The target is the bacterial aminoacrylate hydrolase RutD: MPSIRIHDIEMFYEFHGPAGGEPVILNNGVFMNTTSWAYQLPELARTYRVLTYDMRGQGRSDHPGGDYSFEQHAEDLVALMDALHIGKAHMVGTSYGGELNLMMGIAHPGRCRTLTIIASVSHSDPICRAIIERWILAARLGDGAGFFRLTYPDVYGETFLALHPELVPLAEERYAALDLPTAVRLLECFLRFDVTADLGRIKVPACIASAENDVLKPRKYGEIMHRGIAGSEFHVIPDSGHVVVVEKAAEVNSIILGFLAKHSA

The starting design is a 74-residue minibinder: SGLEHIIYMTFVEFLFYAAVDKDENGVAAVLDLMIEMTDEEMVQRIYNKAAELVRKKGAKEGLRILEELWRERR

Backbone model:
């Protein structure tokens, strides 16, 4: 399985699509791994050379102890890009991965052809902070299935839950295996993230997509980023919760592909 | 391993959702991706579990789509 030494960790990565395609990098949400992009990969891989990878603390990459930071995630990604001989890429990220896209646009704009930022924030207000602090408390109980039961109303839309009542027991089974100590570290990393004052520094073309019914990261955050990033696109995807890449995959894919096509060489 | 179980359940869930939604392209996409990313034994386990769940739900058209596209890949 392809992995490479990046700083102090082994980092897992995969390529999909034509080797000569323009590079696209998928930046995971907080509890995602490379398989979580199953609804995006086939559409993107027809045209683009798609890199999926797991950040430090995610999936098949190492889960080191200590504090995490978005600055470190960005330096890890640059090091991965250098090791894989990728000079510049389209950056597509959801949630936590969209926050990494903001950091990349600020710290490493020369490595970014575009930024697609889905269901993300530039900071956490007192309500978002309180929700994430509750998630941390739930994770510290040491029961991954219980963690899911205590958090899922924050992330799924009503229409999707109504269509898929089996979601709860299925996802409980998946979350039972979640690395909860590392999940806490990732969530604490998110709580320290605030780049709102620096949004005006982003000159990379940006596309911002919010989900209409996202309770965790409401559309107001997309509006803040849109106002802060000159020339950015802003889309609101109807009738979806936070997991919009799954709940409204066709709509998300259309937005991604349309934006990438406008900015491809 | 715990990560292996997460990967297994992720594909089961995605295959199940696509089938219930009657999303023929989504079912095909998930089947192709799980074949690419996992081994033959895992692929069979994922398919068997997802088909069981679709059948229990009574999603007849979704099950037909899933079974047809699976047969094409056997």
């Amino acid at each position: 399985m392809p992995s490479i030494r990046i700083h102090d960790i082994e980092m897992f990565y995969e390529f999909h699509g034509p080797a000569g395609g323009e590079p696209v990098i998928l930046n995971n949400g907080v509890f995602m791994n490379t398989t979580s992009w199953a609804y995006q990969l086939p559409e993107l891989a027809r045209t683009y050379r798609v890199l999926t990878y797991d950040m430090r603390g995610q999936g098949r990459s190492d889960h080191p102890g200590g504090d995490y930071s978005f600055e470190q995630h960005a330096e890890d990604l640059v090091a991965l890009m250098d090791a894989l001989h990728i000079g510049k890429a389209h950056m597509v990220g959801t949630s936590y991965g969209g926050e990494l896209n903001l950091m990349m646009g600020i710290a490493h704009p020369g490595r970014c052809r575009t930024l697609t930022i889905i269901a993300s924030v530039s900071h956490s207000d007192p309500i978002c902070r309180a929700i994430i602090e509750r998630w941390i408390l739930a994770a510290r109980l040491g029961d991954g299935a219980g963690f899911f039961r205590l958090t899922y109303p924050d992330v799924y839309g009503e229409t999707f839950l109504a269509l898929h009542p089996e979601l709860v027991p299925l996802a409980e089974e998946r979350y039972a295996a979640l690395d909860l100590p590392t999940a806490v570290r990732l969530l604490e990393c998110f709580l320290r993230f605030d780049v709102t004052a620096d949004l005006g520094r982003i000159k990379v073309p940006a596309c911002i997509a919010s989900a209409e019914n996202d309770v965790l990261k409401p559309r107001k955050y997309g509006e803040i980023m849109h106002r802060g990033i000159a020339g950015s696109e802003f889309h609101v995807i109807p009738d979806s919760g936070h997991v919009v890449v799954v709940e409204k995959a066709a709509e998300v894919n259309s937005i991604i592909l349309g934006f990438l096509a406008k900015h491809s060489a | 391993s715990g990560l292996e179980h997460i990967i297994y359940m992720t594909f089961v869930e995605f295959l199940f959702y696509a089938a219930v939604d009657k999303d023929e392209n989504g079912v095909a996409a998930v089947l192709d991706l799980m074949i690419e990313m996992t081994d033959e034994e895992m692929v069979q386990r994922i398919y068997n579990k997802a088909a069981e769940l679709v059948r229990k739900k009574g999603a007849k058209e979704g099950l037909r789509i899933l079974e047809e596209l699976w047969r094409e890949r056997r």

All structures here are computational predictions, and every outcome is calculated from the modelled interface rather than measured.

What happens when the binder takes the edit A29N, in its second helix?

This mutant outperforms the starting design in silico. The binder's A29 only rests against the target's P42, whereas asparagine keeps that contact and adds hydrogen bonds to the target's E43 and R46. Elsewhere, binder N25 gains a hydrogen bond to target E43, and binder F16 loses contact with target L170. The gain probably comes from giving charged target side chains a polar partner, which a methyl group cannot be. The A29N mutant becomes the current lead.

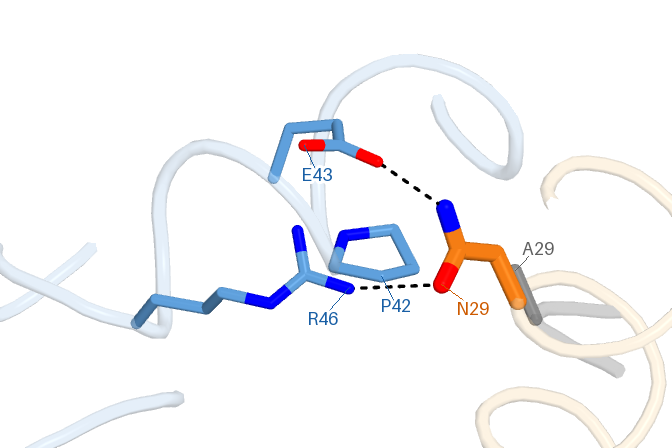
A29N is shown with the old side chain in gray, the new one in orange, and target residues P42, E43 and R46 in blue. The close-ups each come from a single predicted structure, whose polar contacts are dashed; a bond that most other predictions lack is treated as absent in the text.

How does the current lead fare with F14L and Y17V together in the first helix?

The pair outperforms it in silico, and both edits are carried forward. Leucine keeps the phenylalanine's contacts with target Y39 and V246, including a backbone hydrogen bond to Y39, but gives up target S36 and A38. Valine stays against target F160 and H164 while losing the tyrosine's contact with L167. Meanwhile, binder E13 gains contact with target L167 and A171 and a hydrogen bond to the A171 backbone. Smaller hydrophobic side chains may let the helix settle more closely, though neither edit can be credited alone.

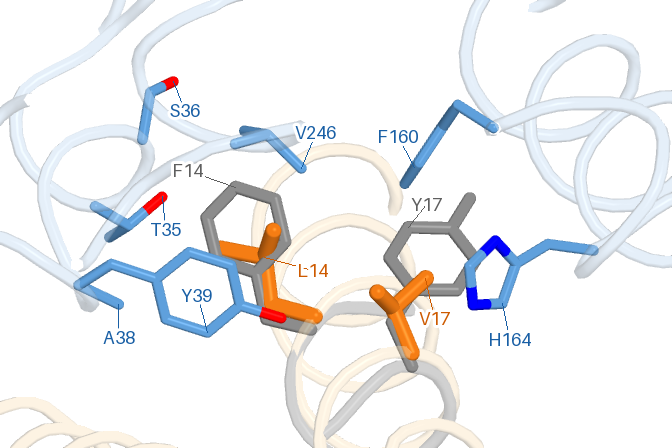
F14L and Y17V appear with target residues including S36, A38, Y39, F160, H164 and V246.

What does N29V do in the binder's second helix?

It underperforms the current lead in silico. Valine still lies against target P42, but its side chain cannot make the asparagine's hydrogen bond to target E43. A new contact between binder V17 and target L167 does not make up the difference. Since alanine and valine both trail asparagine, hydrogen bonding seems to be what this position rewards, and N29 stays.

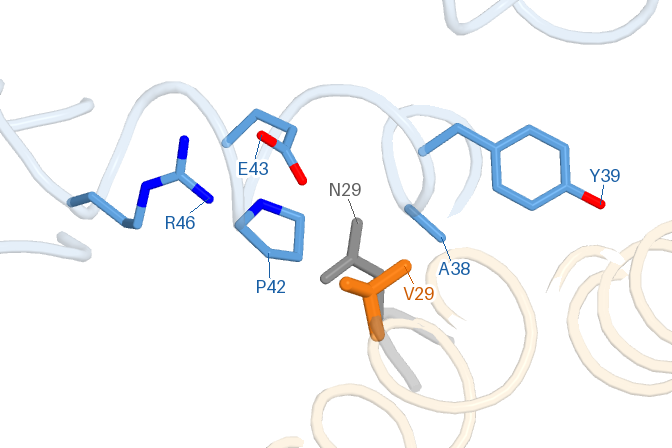
N29V is drawn beside target residues A38, Y39, P42, E43 and R46.

What follows from combining T10D and E13Y in the first helix?

In silico, this mutant underperforms the current lead and is set aside. Where threonine leaned on target T35, aspartate forms hydrogen bonds to target N33 and T35 and a salt bridge with R174. Tyrosine, however, keeps only the contact with target L167. The glutamate's contacts with target L170, A171 and R174 disappear, along with its hydrogen bond to the A171 backbone and its own salt bridge to R174. Losing that network is a plausible cause, but the two edits are not tested separately.

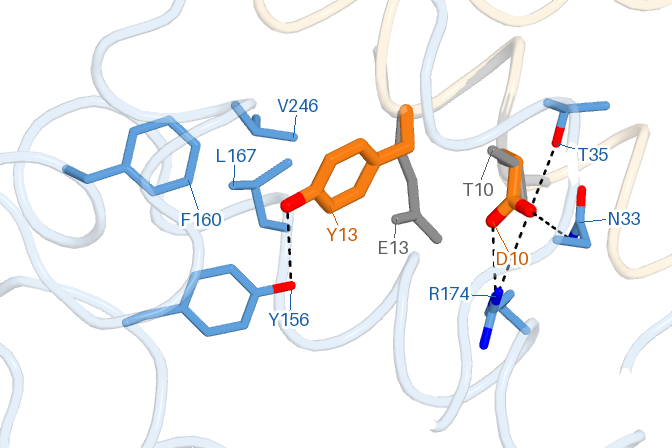
T10D and E13Y are shown among target residues including N33, T35, L167 and R174.

How does T10E perform by itself?

It comes out level with the current lead in silico. The glutamate trades the threonine's simple contact with target T35 for hydrogen bonds to N33, T35 and S36, and it lies against target S36 and R174. Added hydrogen bonds need not bring a net gain, perhaps because a charged group must shed water to form them. The binder keeps T10.

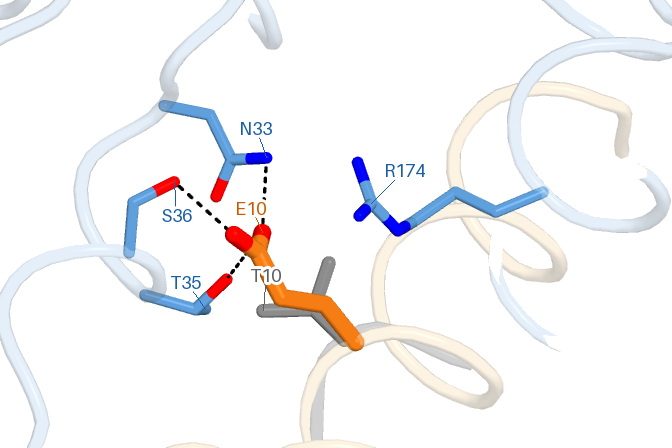
T10E appears with target residues N33, T35, S36 and R174.

What is the effect of H5F, near the start of the first helix?

Performance in silico is essentially unchanged, so the edit is not kept. The binder's histidine both touches target E173 and hydrogen-bonds to it, while phenylalanine preserves only the touch. Binder M9 also loses contact with target E173, and binder M37 gains one with target H16. The histidine's hydrogen bond appears to be dispensable.

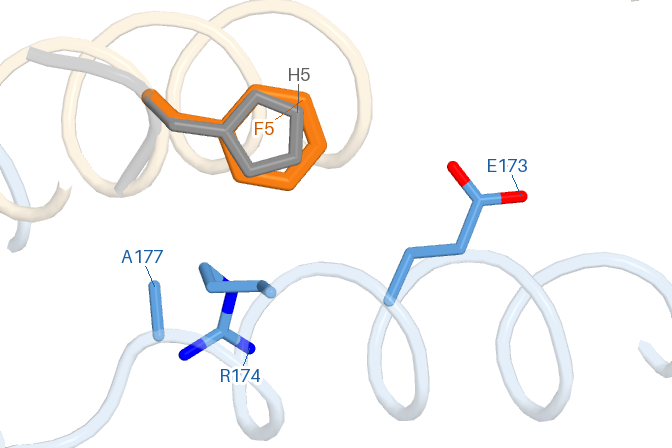
H5F is drawn next to target residues E173, R174 and A177.

What happens with K57A, in the binder's third helix?

The mutant matches the current lead in silico. Lysine lies along target E166, forms a salt bridge with it and donates a hydrogen bond to the backbone of target L163, whereas alanine only grazes E166. Binder M37 again picks up target H16. Charge pairs exposed to water often contribute little, which may be the case here. K57 remains in place.

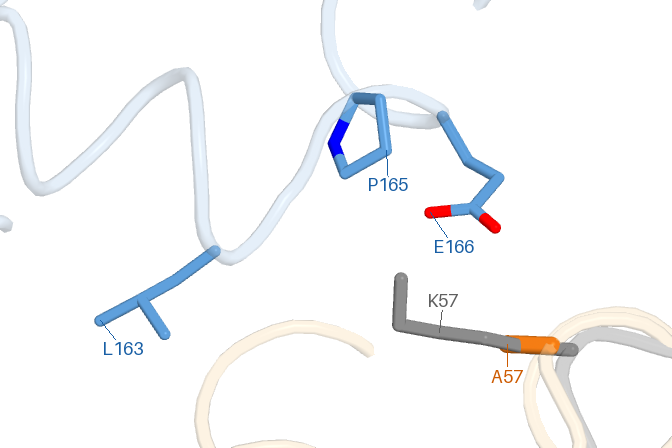
K57A is shown with target residues L163, P165 and E166.

How does the design respond to M9R in the first helix?

It underperforms the current lead in silico by a wide margin. The binder's methionine fits against target L170, E173 and R174. Arginine keeps the latter two and adds a salt bridge to E173, but it loses L170, and binder H5 no longer rests against target E173. The likely cost is the lost hydrophobic contact, together with a positive charge placed beside target R174. The edit is dropped.

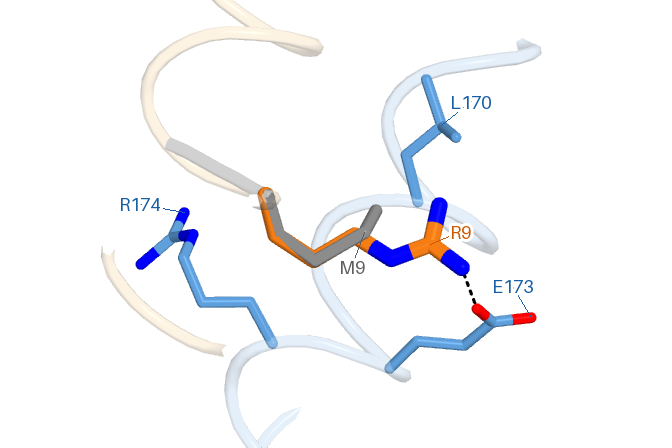
M9R appears alongside target residues L170, E173 and R174.

What comes of pairing L3M with T10I, both in the first helix?

The result in silico is on a par with the current lead, and neither edit is carried forward. Methionine meets target G59 and R60, as leucine did. Isoleucine keeps the threonine's contact with target T35 and also reaches R174, while binder I7 gains target R60. Unless the two edits offset each other, the threonine's hydroxyl group seems unnecessary.

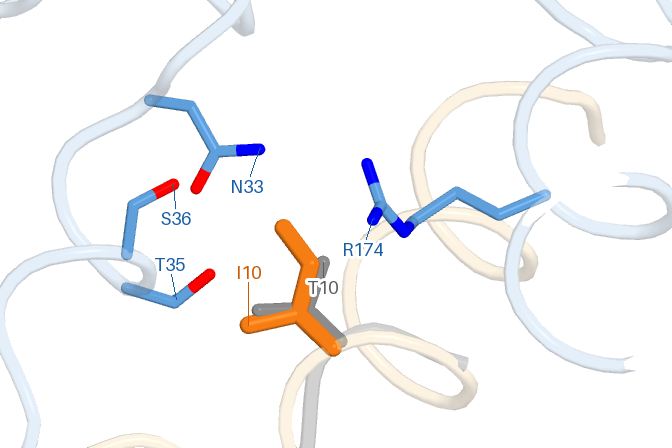
T10I is drawn with target residues N33, T35, S36 and R174.

And how does the binder fare with T10A?

This mutant underperforms the current lead in silico, so T10 is retained. Threonine sits against target T35, but alanine only skims T35 and R174, and a new contact between binder M37 and target T34 does not compensate. Given that mutants carrying glutamate or isoleucine here hold level, the position probably needs enough side chain to reach the target more than it needs one particular chemistry.

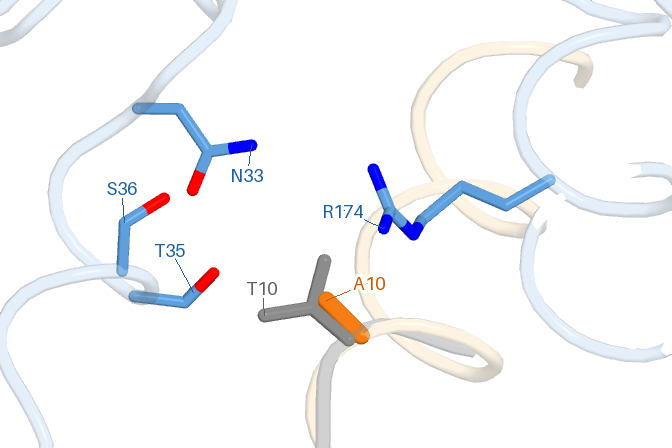
T10A is shown near target residues N33, T35, S36 and R174.

What does D21E do, toward the end of the first helix?

It makes no appreciable difference in silico. The longer glutamate preserves the aspartate's hydrogen bond to target H164 and adds contact with target L163 and H164, while binder V17 gains target L167. Either acid appears to serve as a partner for the histidine, and the current lead keeps D21.

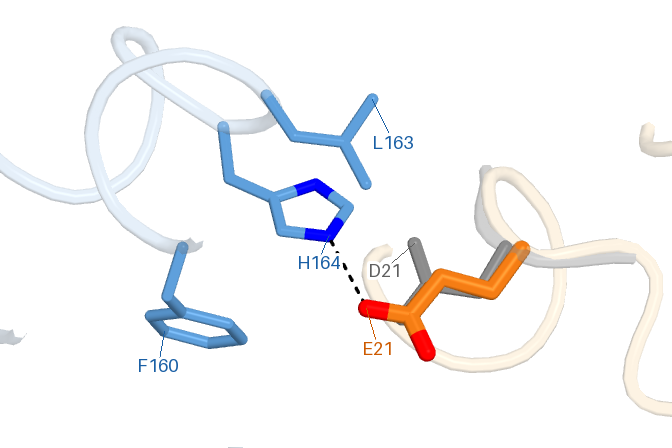
D21E appears beside target residues F160, L163 and H164.

What happens when I7S in the first helix is combined with M37S in the second?

The mutant and the current lead perform about equally in silico. Binder I7 and M37 both rest on target T35. After the edits, S7 makes only glancing contact with target T35 and R60, and S37 has no consistent partner on the target. These hydrophobic contacts seem to contribute little, possibly because other binder residues also cover T35. Neither edit is adopted.

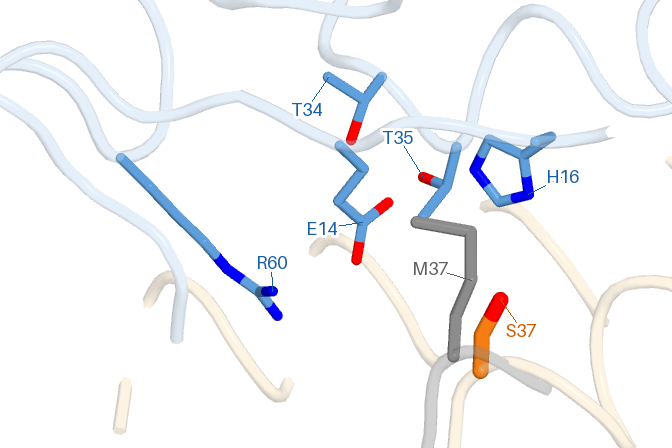
M37S is drawn with target residues E14, H16, T34, T35 and R60.

How does V20A, in the first helix, compare with the current lead?

It holds even in silico and is not carried forward. The binder's valine lies against target H164, which alanine scarcely reaches, and binder M37 gains contact with target H16. Since binder V17 and D21 also engage H164, the valine at position 20 may be largely redundant.

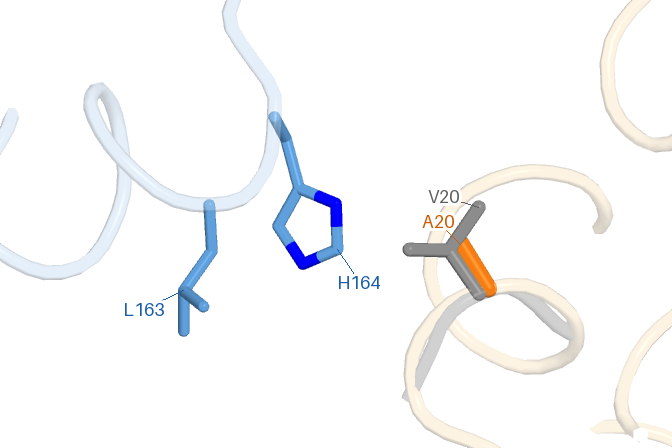
V20A is shown next to target residues L163 and H164.

What is the effect of A18I, in the same helix?

The mutant severely underperforms the current lead in silico. The binder's alanine sits against target Y39 and makes a backbone hydrogen bond to it. Isoleucine still touches Y39, but the hydrogen bond is gone. New contacts from binder V17 to target L167 and from binder M37 to target H16 do not rescue it. A bulky, branched side chain probably crowds the tyrosine out of its bonding position, and A18 stays.

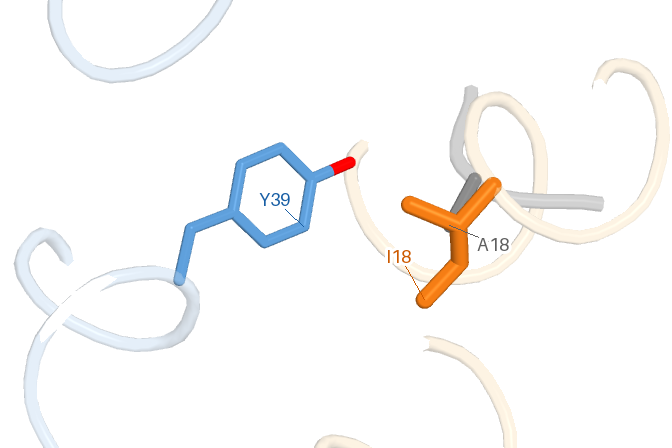
A18I appears with target residue Y39.

What does L33V do in the binder's second helix?

It outperforms the current lead in silico and is kept. Leucine contacts target A38 and L41, while the shorter valine keeps A38 and exchanges L41 for P42. It may fit more comfortably against this target helix, although so small a shift in contacts does not clearly explain the gain.

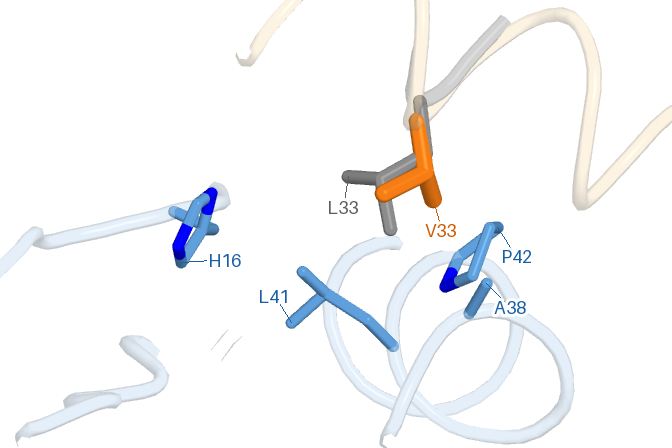
L33V is drawn among target residues H16, A38, L41 and P42.

The best design overall carries F14L, Y17V, A29N and L33V. It far outperforms the starting design in silico, and its interface is predicted with confidence. Its sequence is: SGLEHIIYMTFVELLFVAAVDKDENGVANVLDVMIEMTDEEMVQRIYNKAAELVRKKGAKEGLRILEELWRERR

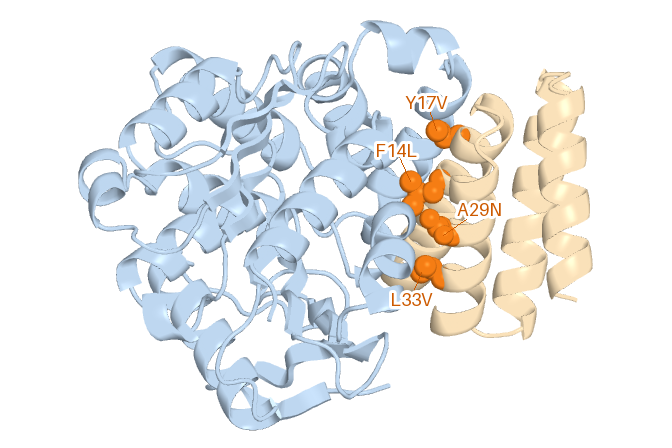
The whole final complex is shown with the target in pale blue, the binder in pale orange, and the side chains that differ from the start as orange spheres.

Against RutD, the predictions favor a first helix that presents compact hydrophobic side chains to the target's Y39, F160, H164 and V246. Binder L14 and V17 are preferred as a pair over the aromatic residues they replace, and position 18 does much better with alanine, which allows the backbone hydrogen bond to target Y39. On the same helix, they favor an uncharged, hydrophobic M9 that reaches target L170, and probably an acidic E13 that pairs with target R174 and the A171 backbone. Binder position 10 accepts varied chemistry but seems to need more reach than alanine. On the second helix, the favored residues are a hydrogen-bonding N29 facing target E43 and a compact V33 against target A38 and P42.

Binder positions 3, 5, 7, 20, 21, 37 and 57 tolerate the edits tried, even where a hydrogen bond or salt bridge is lost. In the binder, the predictions argue most strongly against bulk at 18 and arginine at 9, and also against alanine at 10, a small nonpolar residue at 29, and the combination of T10D with E13Y.